# Shaping a minibinder interface with alkylmercury lyase

The target was alkylmercury lyase from Streptomycetaceae, possibly a single domain of it.

Target sequence: MEIELWVVPDCPNQQLAEEQLRQALDDAGLPTTGFTTRVIADETEAERSGFTGSPTILINGHDPFAEPDATPSLTCRLYRTPDGLARAPDADLLRHALEDARRS

Starting binder sequence: SPKKLKQFNMQLKAALNLYGLDPKKYGKFFADLAKEAAKIDDKEEIEKIIEKNYPKFLKLGGKISLNNFKEIMHFLIKELKKLQ

Every structure and binding outcome described here came from computation, not from experiment.

## The end of helix 1 and the adjoining loop

The first variant made the replacement Tyr19→Phe in helix 1 of the binder, where the tyrosine had rested against the target's Arg80 and Leu85. Predicted binding was about the same, and the starting design remained the running best. Phenylalanine kept both contacts, suggesting that the ring mattered more than its hydroxyl. Elsewhere, binder Glu71 gained a salt bridge to target Arg80, while binder Leu18 lost its backbone hydrogen bond to that arginine.

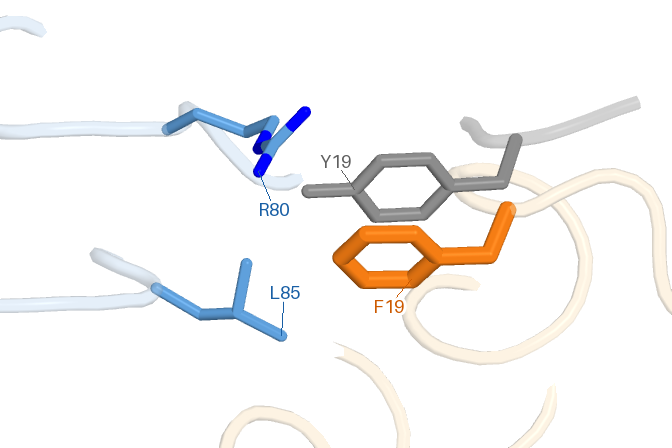
Tyr19→Phe, with the old side chain in gray, the new one in orange, and target Arg80 and Leu85 in blue. Only one of the repeated predictions is pictured each time, with dashes for its possible hydrogen bonds; the text counts only contacts that most of the models share.

Gly20→Lys added a side chain at a binder loop position that had made no lasting contact with the target. This variant was predicted to bind better and became the running best. Lys20 only grazed target Asp69, although attraction between their opposite charges may have helped. Farther away, binder Gln7 came to rest on target Pro12, and binder Glu79 formed a salt bridge with target Arg87.

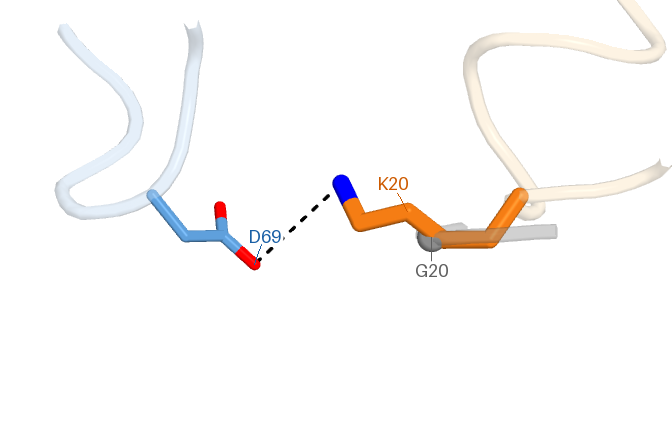
Gly20→Lys, shown with target Asp69.

## Along helix 1

Gln11→Arg changed a binder residue that had hydrogen-bonded to target Asn13 and lain against target Arg87. The modelled interface deteriorated sharply, and the replacement was dropped. The binder could no longer be placed reliably on the target, so there were no new contacts to interpret. Repulsion between the new arginine and target Arg87 was a plausible cause.

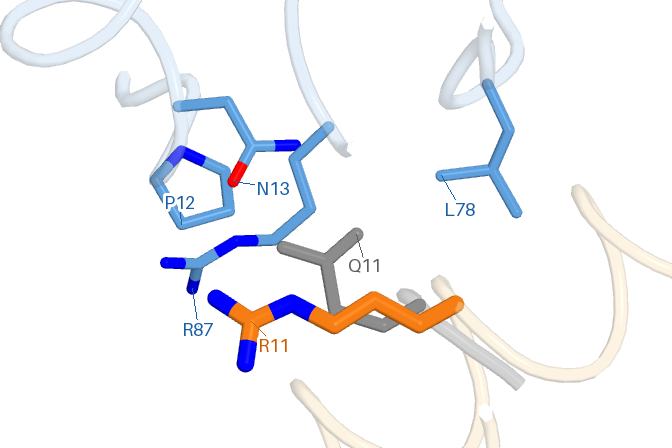
Gln11→Arg, shown with target Pro12, Asn13, Leu78 and Arg87.

Gln11→Met exchanged the same glutamine, with its links to target Asn13 and Arg87, for a nonpolar side chain. It was predicted to boost binding and joined Lys20 in the running best. Met11 gave up the hydrogen bond but kept the Arg87 contact and reached target Cys76. A flexible, uncharged chain probably suited the cysteine and the hydrocarbon stem of the arginine better than an amide did.

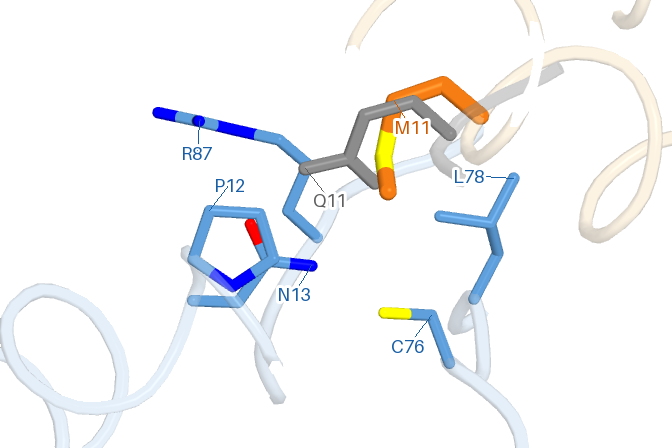
Gln11→Met, shown with target Pro12, Asn13, Cys76, Leu78 and Arg87.

Pro2→Lys/Tyr19→Phe altered both ends of helix 1. Pro2 had no regular partner on the target, whereas Tyr19 lay against target Arg80 and Leu85 and by now also hydrogen-bonded to Arg80. The pair left predicted binding essentially unchanged, and neither replacement was kept. Lys2 found no partner either, and Phe19 retained the packing without the hydrogen bond. Binder Asn68 gained a hydrogen bond and binder Glu71 a salt bridge to target Arg80, while binder Glu79 lost its bridge to target Arg87, so gains and losses may have cancelled.

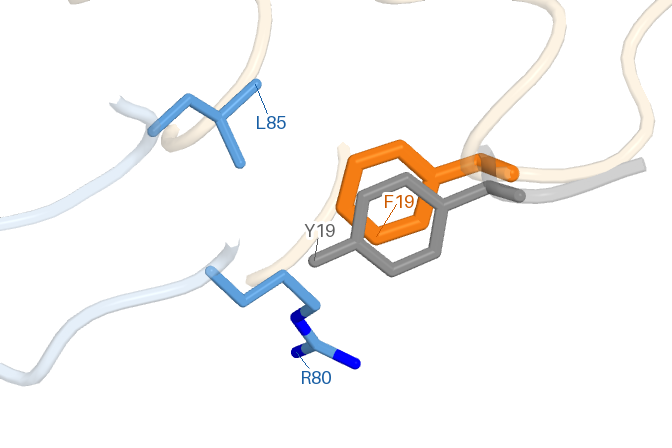
Tyr19→Phe, shown with target Arg80 and Leu85.

Gln7→Glu placed a negative charge where the binder's glutamine had only brushed target Pro12 and Arg87. The modelled interface improved, and Glu7 was carried forward. It settled against both residues and formed a salt bridge with Arg87. Because glutamate and glutamine are nearly the same size, the complementary charge was the likely source of the gain.

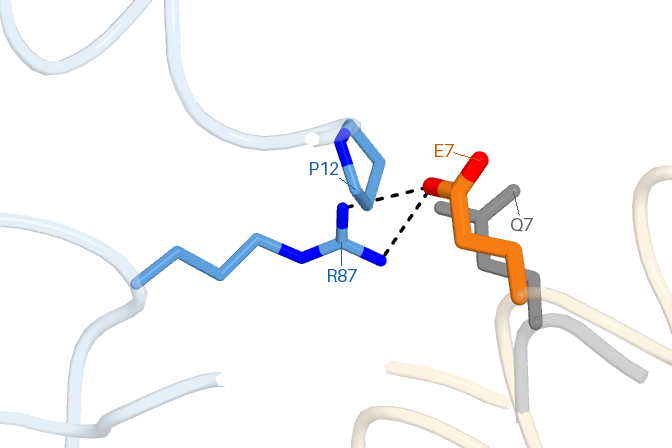
Gln7→Glu, shown with target Pro12 and Arg87.

Tyr19→Phe was then made alone on this new background, where the tyrosine still touched target Arg80 and Leu85 and hydrogen-bonded to the former. Predicted binding held level, so the running best kept its tyrosine. The phenylalanine ring met the same two residues, and a new hydrogen bond from binder Asn68 to target Arg80 perhaps made up for the missing hydroxyl.

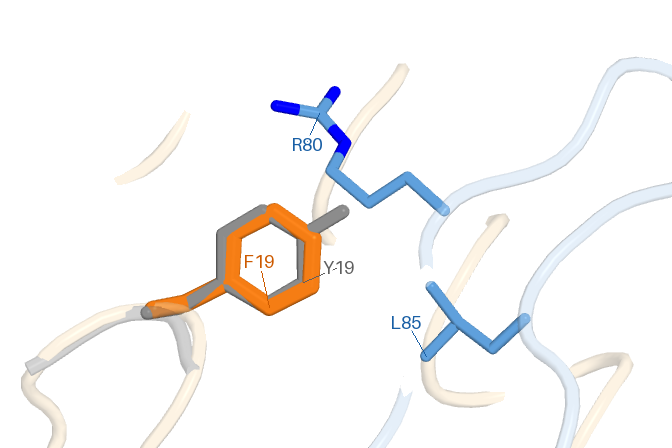
Tyr19→Phe beside the target's Arg80 and Leu85.

Ala14→Ile enlarged a binder residue that sat against target Cys76, Arg77 and Leu78. The variant was predicted to bind far worse and was set aside. Isoleucine touched the same residues, but binder Glu7 lost its packing against target Pro12 and Arg87, and binder Leu18 lost contact with target Leu85. The bulkier, branched side chain probably acted as a wedge, keeping the helix from lying as close as a methyl group had allowed.

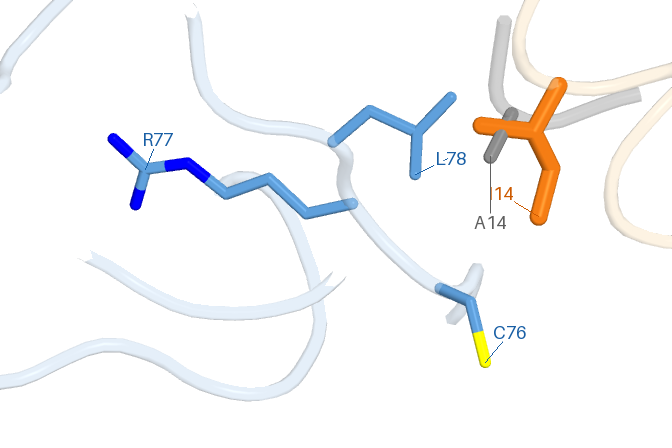
Ala14→Ile, shown with target Cys76, Arg77 and Leu78.

## The face formed by helices 1 and 4

Glu7→Ala/Ile72→Trp changed two binder helices at once. Glu7 had contacted target Pro12 and salt-bridged to target Arg87, while Ile72, in helix 4, had only skimmed target Leu85. Together the replacements were predicted to diminish binding greatly, and both were discarded. No dependable model of the complex emerged. Loss of the salt bridge, crowding by the large tryptophan, or both could have been responsible, as neither replacement was tested alone.

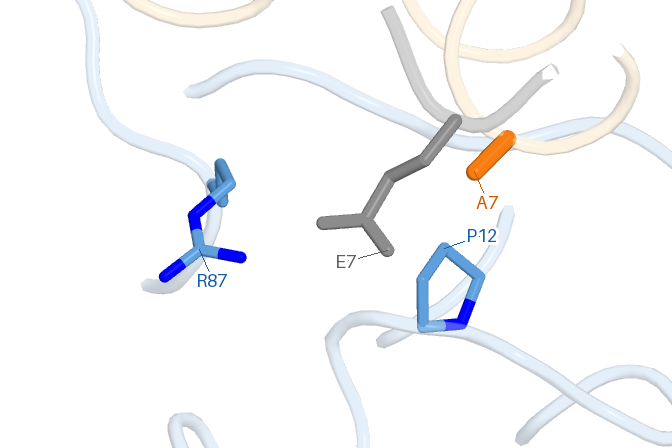
Glu7→Ala, shown with target Pro12 and Arg87.

Met10→Ile swapped one hydrophobic side chain for another at a binder position that leaned on target Pro12. The modelled interface was about as good as before, and Met10 stayed. Isoleucine contacted target Cys76 instead, apparently trading one nonpolar contact for another of similar worth.

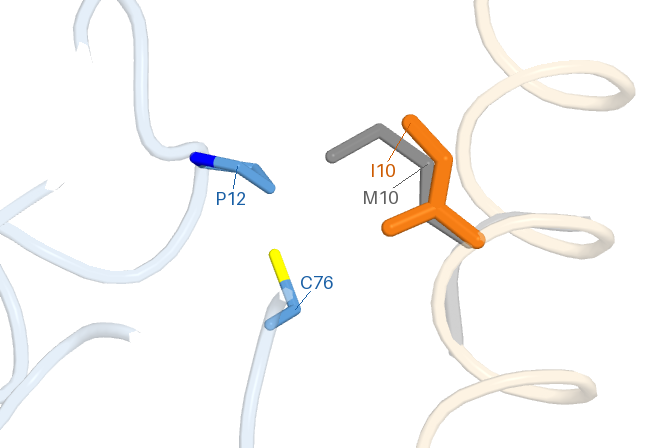
Met10→Ile, shown with target Pro12 and Cys76.

Phe75→Met replaced an aromatic ring in binder helix 4 that lay across target Leu78 and Leu85. This variant was predicted to bind worse, so the running best retained Phe75. Methionine reached both leucines too, and the contacts alone did not explain the decline. A broad, rigid ring may have covered them more fully than a thin, flexible chain could.

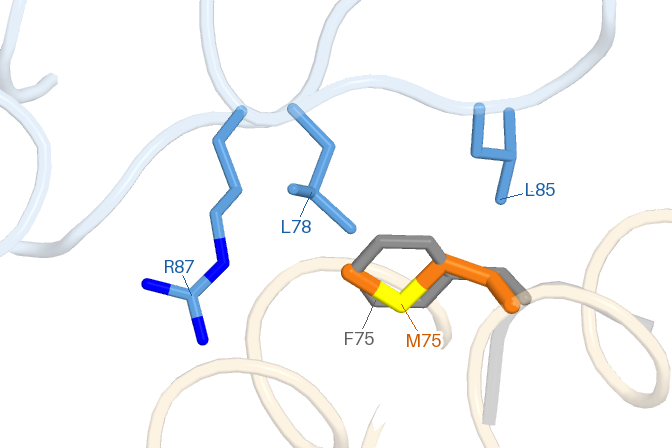
Phe75→Met, shown with target Leu78, Leu85 and Arg87.

Tyr19→Phe/Glu71→Asp changed two binder partners of target Arg80. Tyr19 had hydrogen-bonded to it while resting on it and on target Leu85, and Glu71 had formed a salt bridge with it. The pair was predicted to boost binding, and both replacements entered the running best. Both polar links disappeared, but Phe19 kept its packing, Asp71 lay against target Leu85, and binder Phe75 gained contact with target Arg87. The shorter acid may have let helix 4 sit more snugly. Tyr19→Phe alone had made little difference, which pointed to Asp71 or to the combination, but Asp71 was never tried separately.

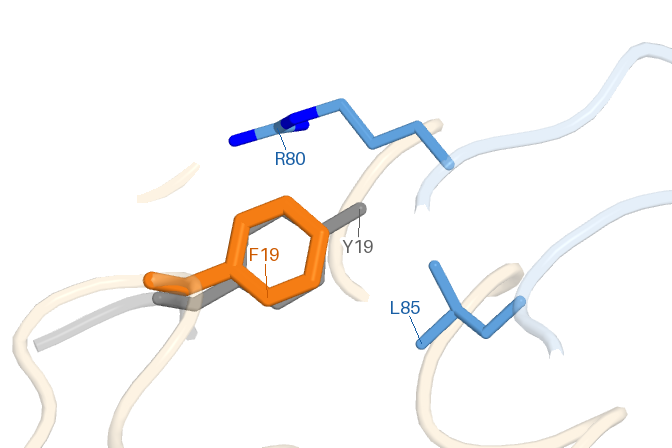
The Tyr19→Phe replacement, with target Arg80 and Leu85.

Met11→Gln restored the starting residue at a binder position where methionine now touched target Asn13, Cys76 and Arg87. The modelled interface deteriorated, and Met11 was retained. Glutamine recovered its hydrogen bond to Asn13 and stayed against Arg87 but lost Cys76, which binder Met10 picked up. As in the forward replacement, nonpolar packing from position 11 seemed worth more than the hydrogen bond, perhaps because an amide must shed water to enter an interface.

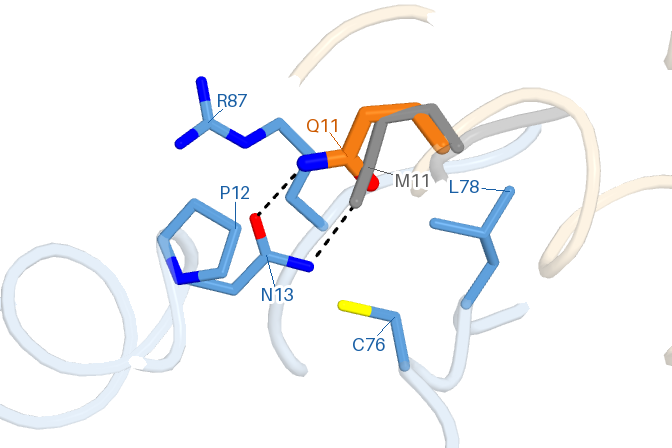
Met11→Gln, shown with target Pro12, Asn13, Cys76, Leu78 and Arg87.

Ala15→Met lengthened a helix 1 side chain that had made only glancing contact with target Leu78 and Leu85. The resulting binder was predicted to bind far worse and was not kept. Its position on the target became too uncertain for contacts to be assigned. Methionine would ordinarily suit a pair of leucines, so lack of room was the likelier problem: a light contact need not mean an empty space.

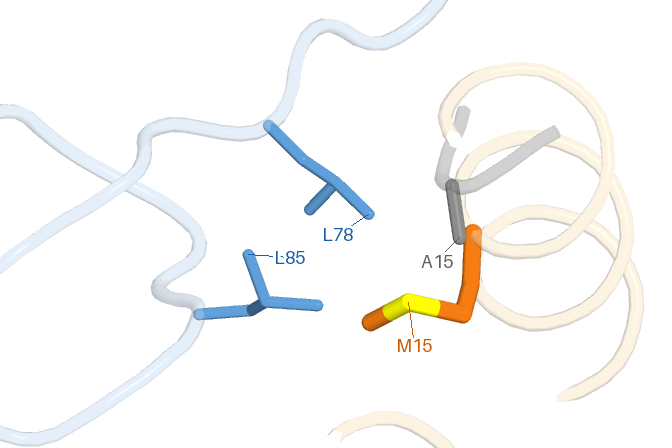
Ala15→Met, shown with target Leu78 and Leu85.

Phe75→Gly removed the binder side chain that now spanned target Leu78, Leu85 and Arg87. The replacement was predicted to diminish binding severely and was rejected. Glycine made no persistent contact with the target. Binder Glu7 also lost target Pro12 and its salt bridge to Arg87, and binder Ala14 lost target Cys76, although binder Met11 gained target Leu78. These shifts suggested that the ring helped to position helix 1 as well, and glycine may also have loosened helix 4.

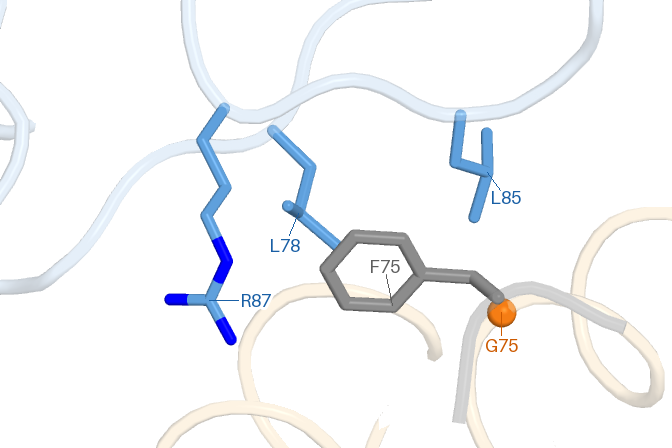
Phe75→Gly, shown with target Leu78, Leu85 and Arg87.

Phe75→Met was tried again, this time with the ring touching target Arg87 as well as Leu78 and Leu85. The modelled interface deteriorated by a wide margin, and Phe75 stayed. Methionine held the leucines but missed Arg87, while binder Met10 gained contact with target Cys76. The penalty was larger than before, possibly because the ring contributed more in this background.

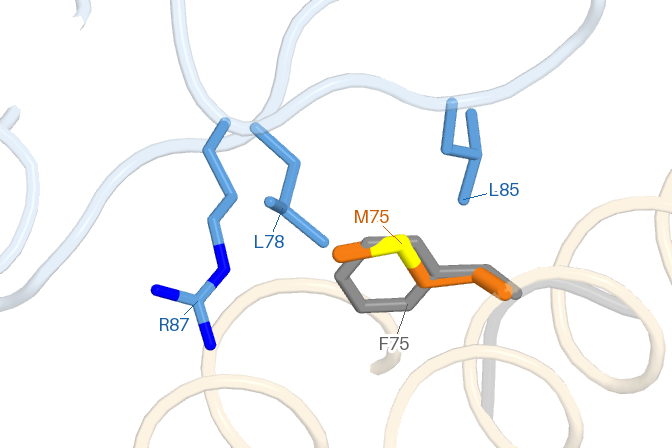
Phe75→Met beside the target's Leu78, Leu85 and Arg87.

Phe19→Tyr/Asn68→Glu returned a hydroxyl to the binder ring lying on target Arg80 and Leu85, and put an acid at a helix 4 position that had lightly touched Arg80. Predicted binding scarcely moved, and the running best stood. Tyr19 kept the packing and hydrogen-bonded to Arg80, whereas Glu68 formed no stable contact despite its complementary charge. The extra polar groups seemed to offer little, although opposing effects could not be excluded.

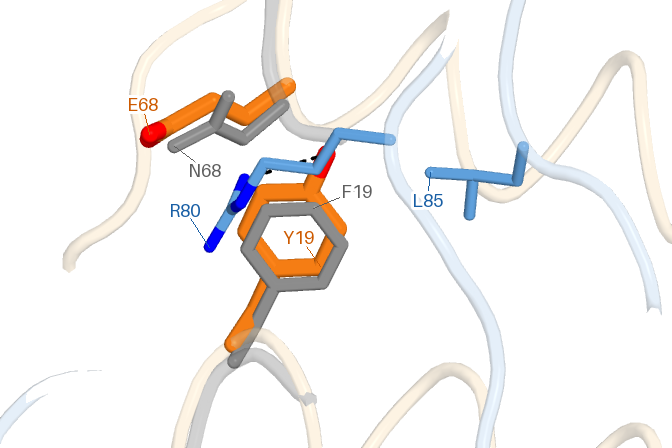
Phe19→Tyr/Asn68→Glu, shown with target Arg80 and Leu85.

## Helix 2

Ala37→Leu enlarged a residue in binder helix 2 that had no sustained contact with the target. The variant was predicted to bind about equally well and was not adopted. Leucine did not engage the target either, which probably explained why added bulk was tolerated here.

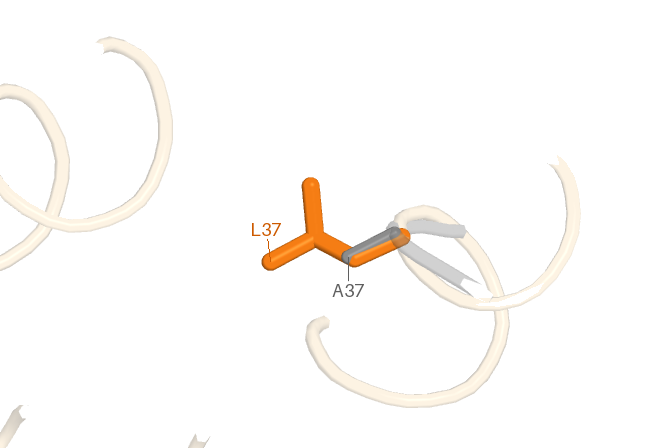
Ala37→Leu, with no target residue near enough to be drawn.

## The interface as a whole

The best design overall carried Gln7→Glu/Gln11→Met/Tyr19→Phe/Gly20→Lys/Glu71→Asp. It was predicted to bind far better than the starting design, and its interface was modelled with confidence.

Final binder sequence: SPKKLKEFNMMLKAALNLFKLDPKKYGKFFADLAKEAAKIDDKEEIEKIIEKNYPKFLKLGGKISLNNFKDIMHFLIKELKKLQ

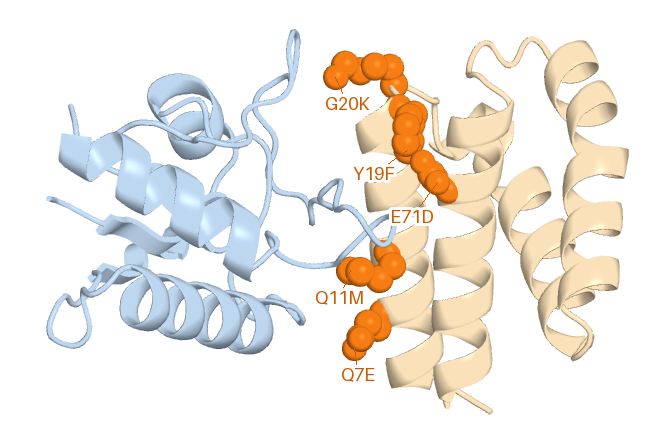
The whole final complex, with the target in pale blue, the binder in pale orange, and the side chains that differ from the start as orange spheres.

The predictions favored a closely fitted nonpolar center over the target's Cys76, Leu78 and Leu85. On the binder, that meant phenylalanine at position 75, methionine at 11 and small alanines at 14 and 15. Binder Leu18, which was never varied, extended this surface across target Glu67, Leu78, Arg80 and Leu85. Binder position 19 accepted either phenylalanine or tyrosine, and position 10 either methionine or isoleucine.

Around that center, the predictions favored complementary charges: binder Glu7 joined Glu79 in salt-bridging to target Arg87, and binder Lys20 lay beside target Asp69. Polar links to target Arg80 appeared dispensable, since the binder's Phe19 and Asp71 were preferred as a pair without them.

The changes to avoid, according to the models, were added bulk at binder positions 14 and 15, loss of the ring at 75, and glutamine or especially arginine at 11. Removing the acid at 7 while placing tryptophan at 72 was also strongly disfavored.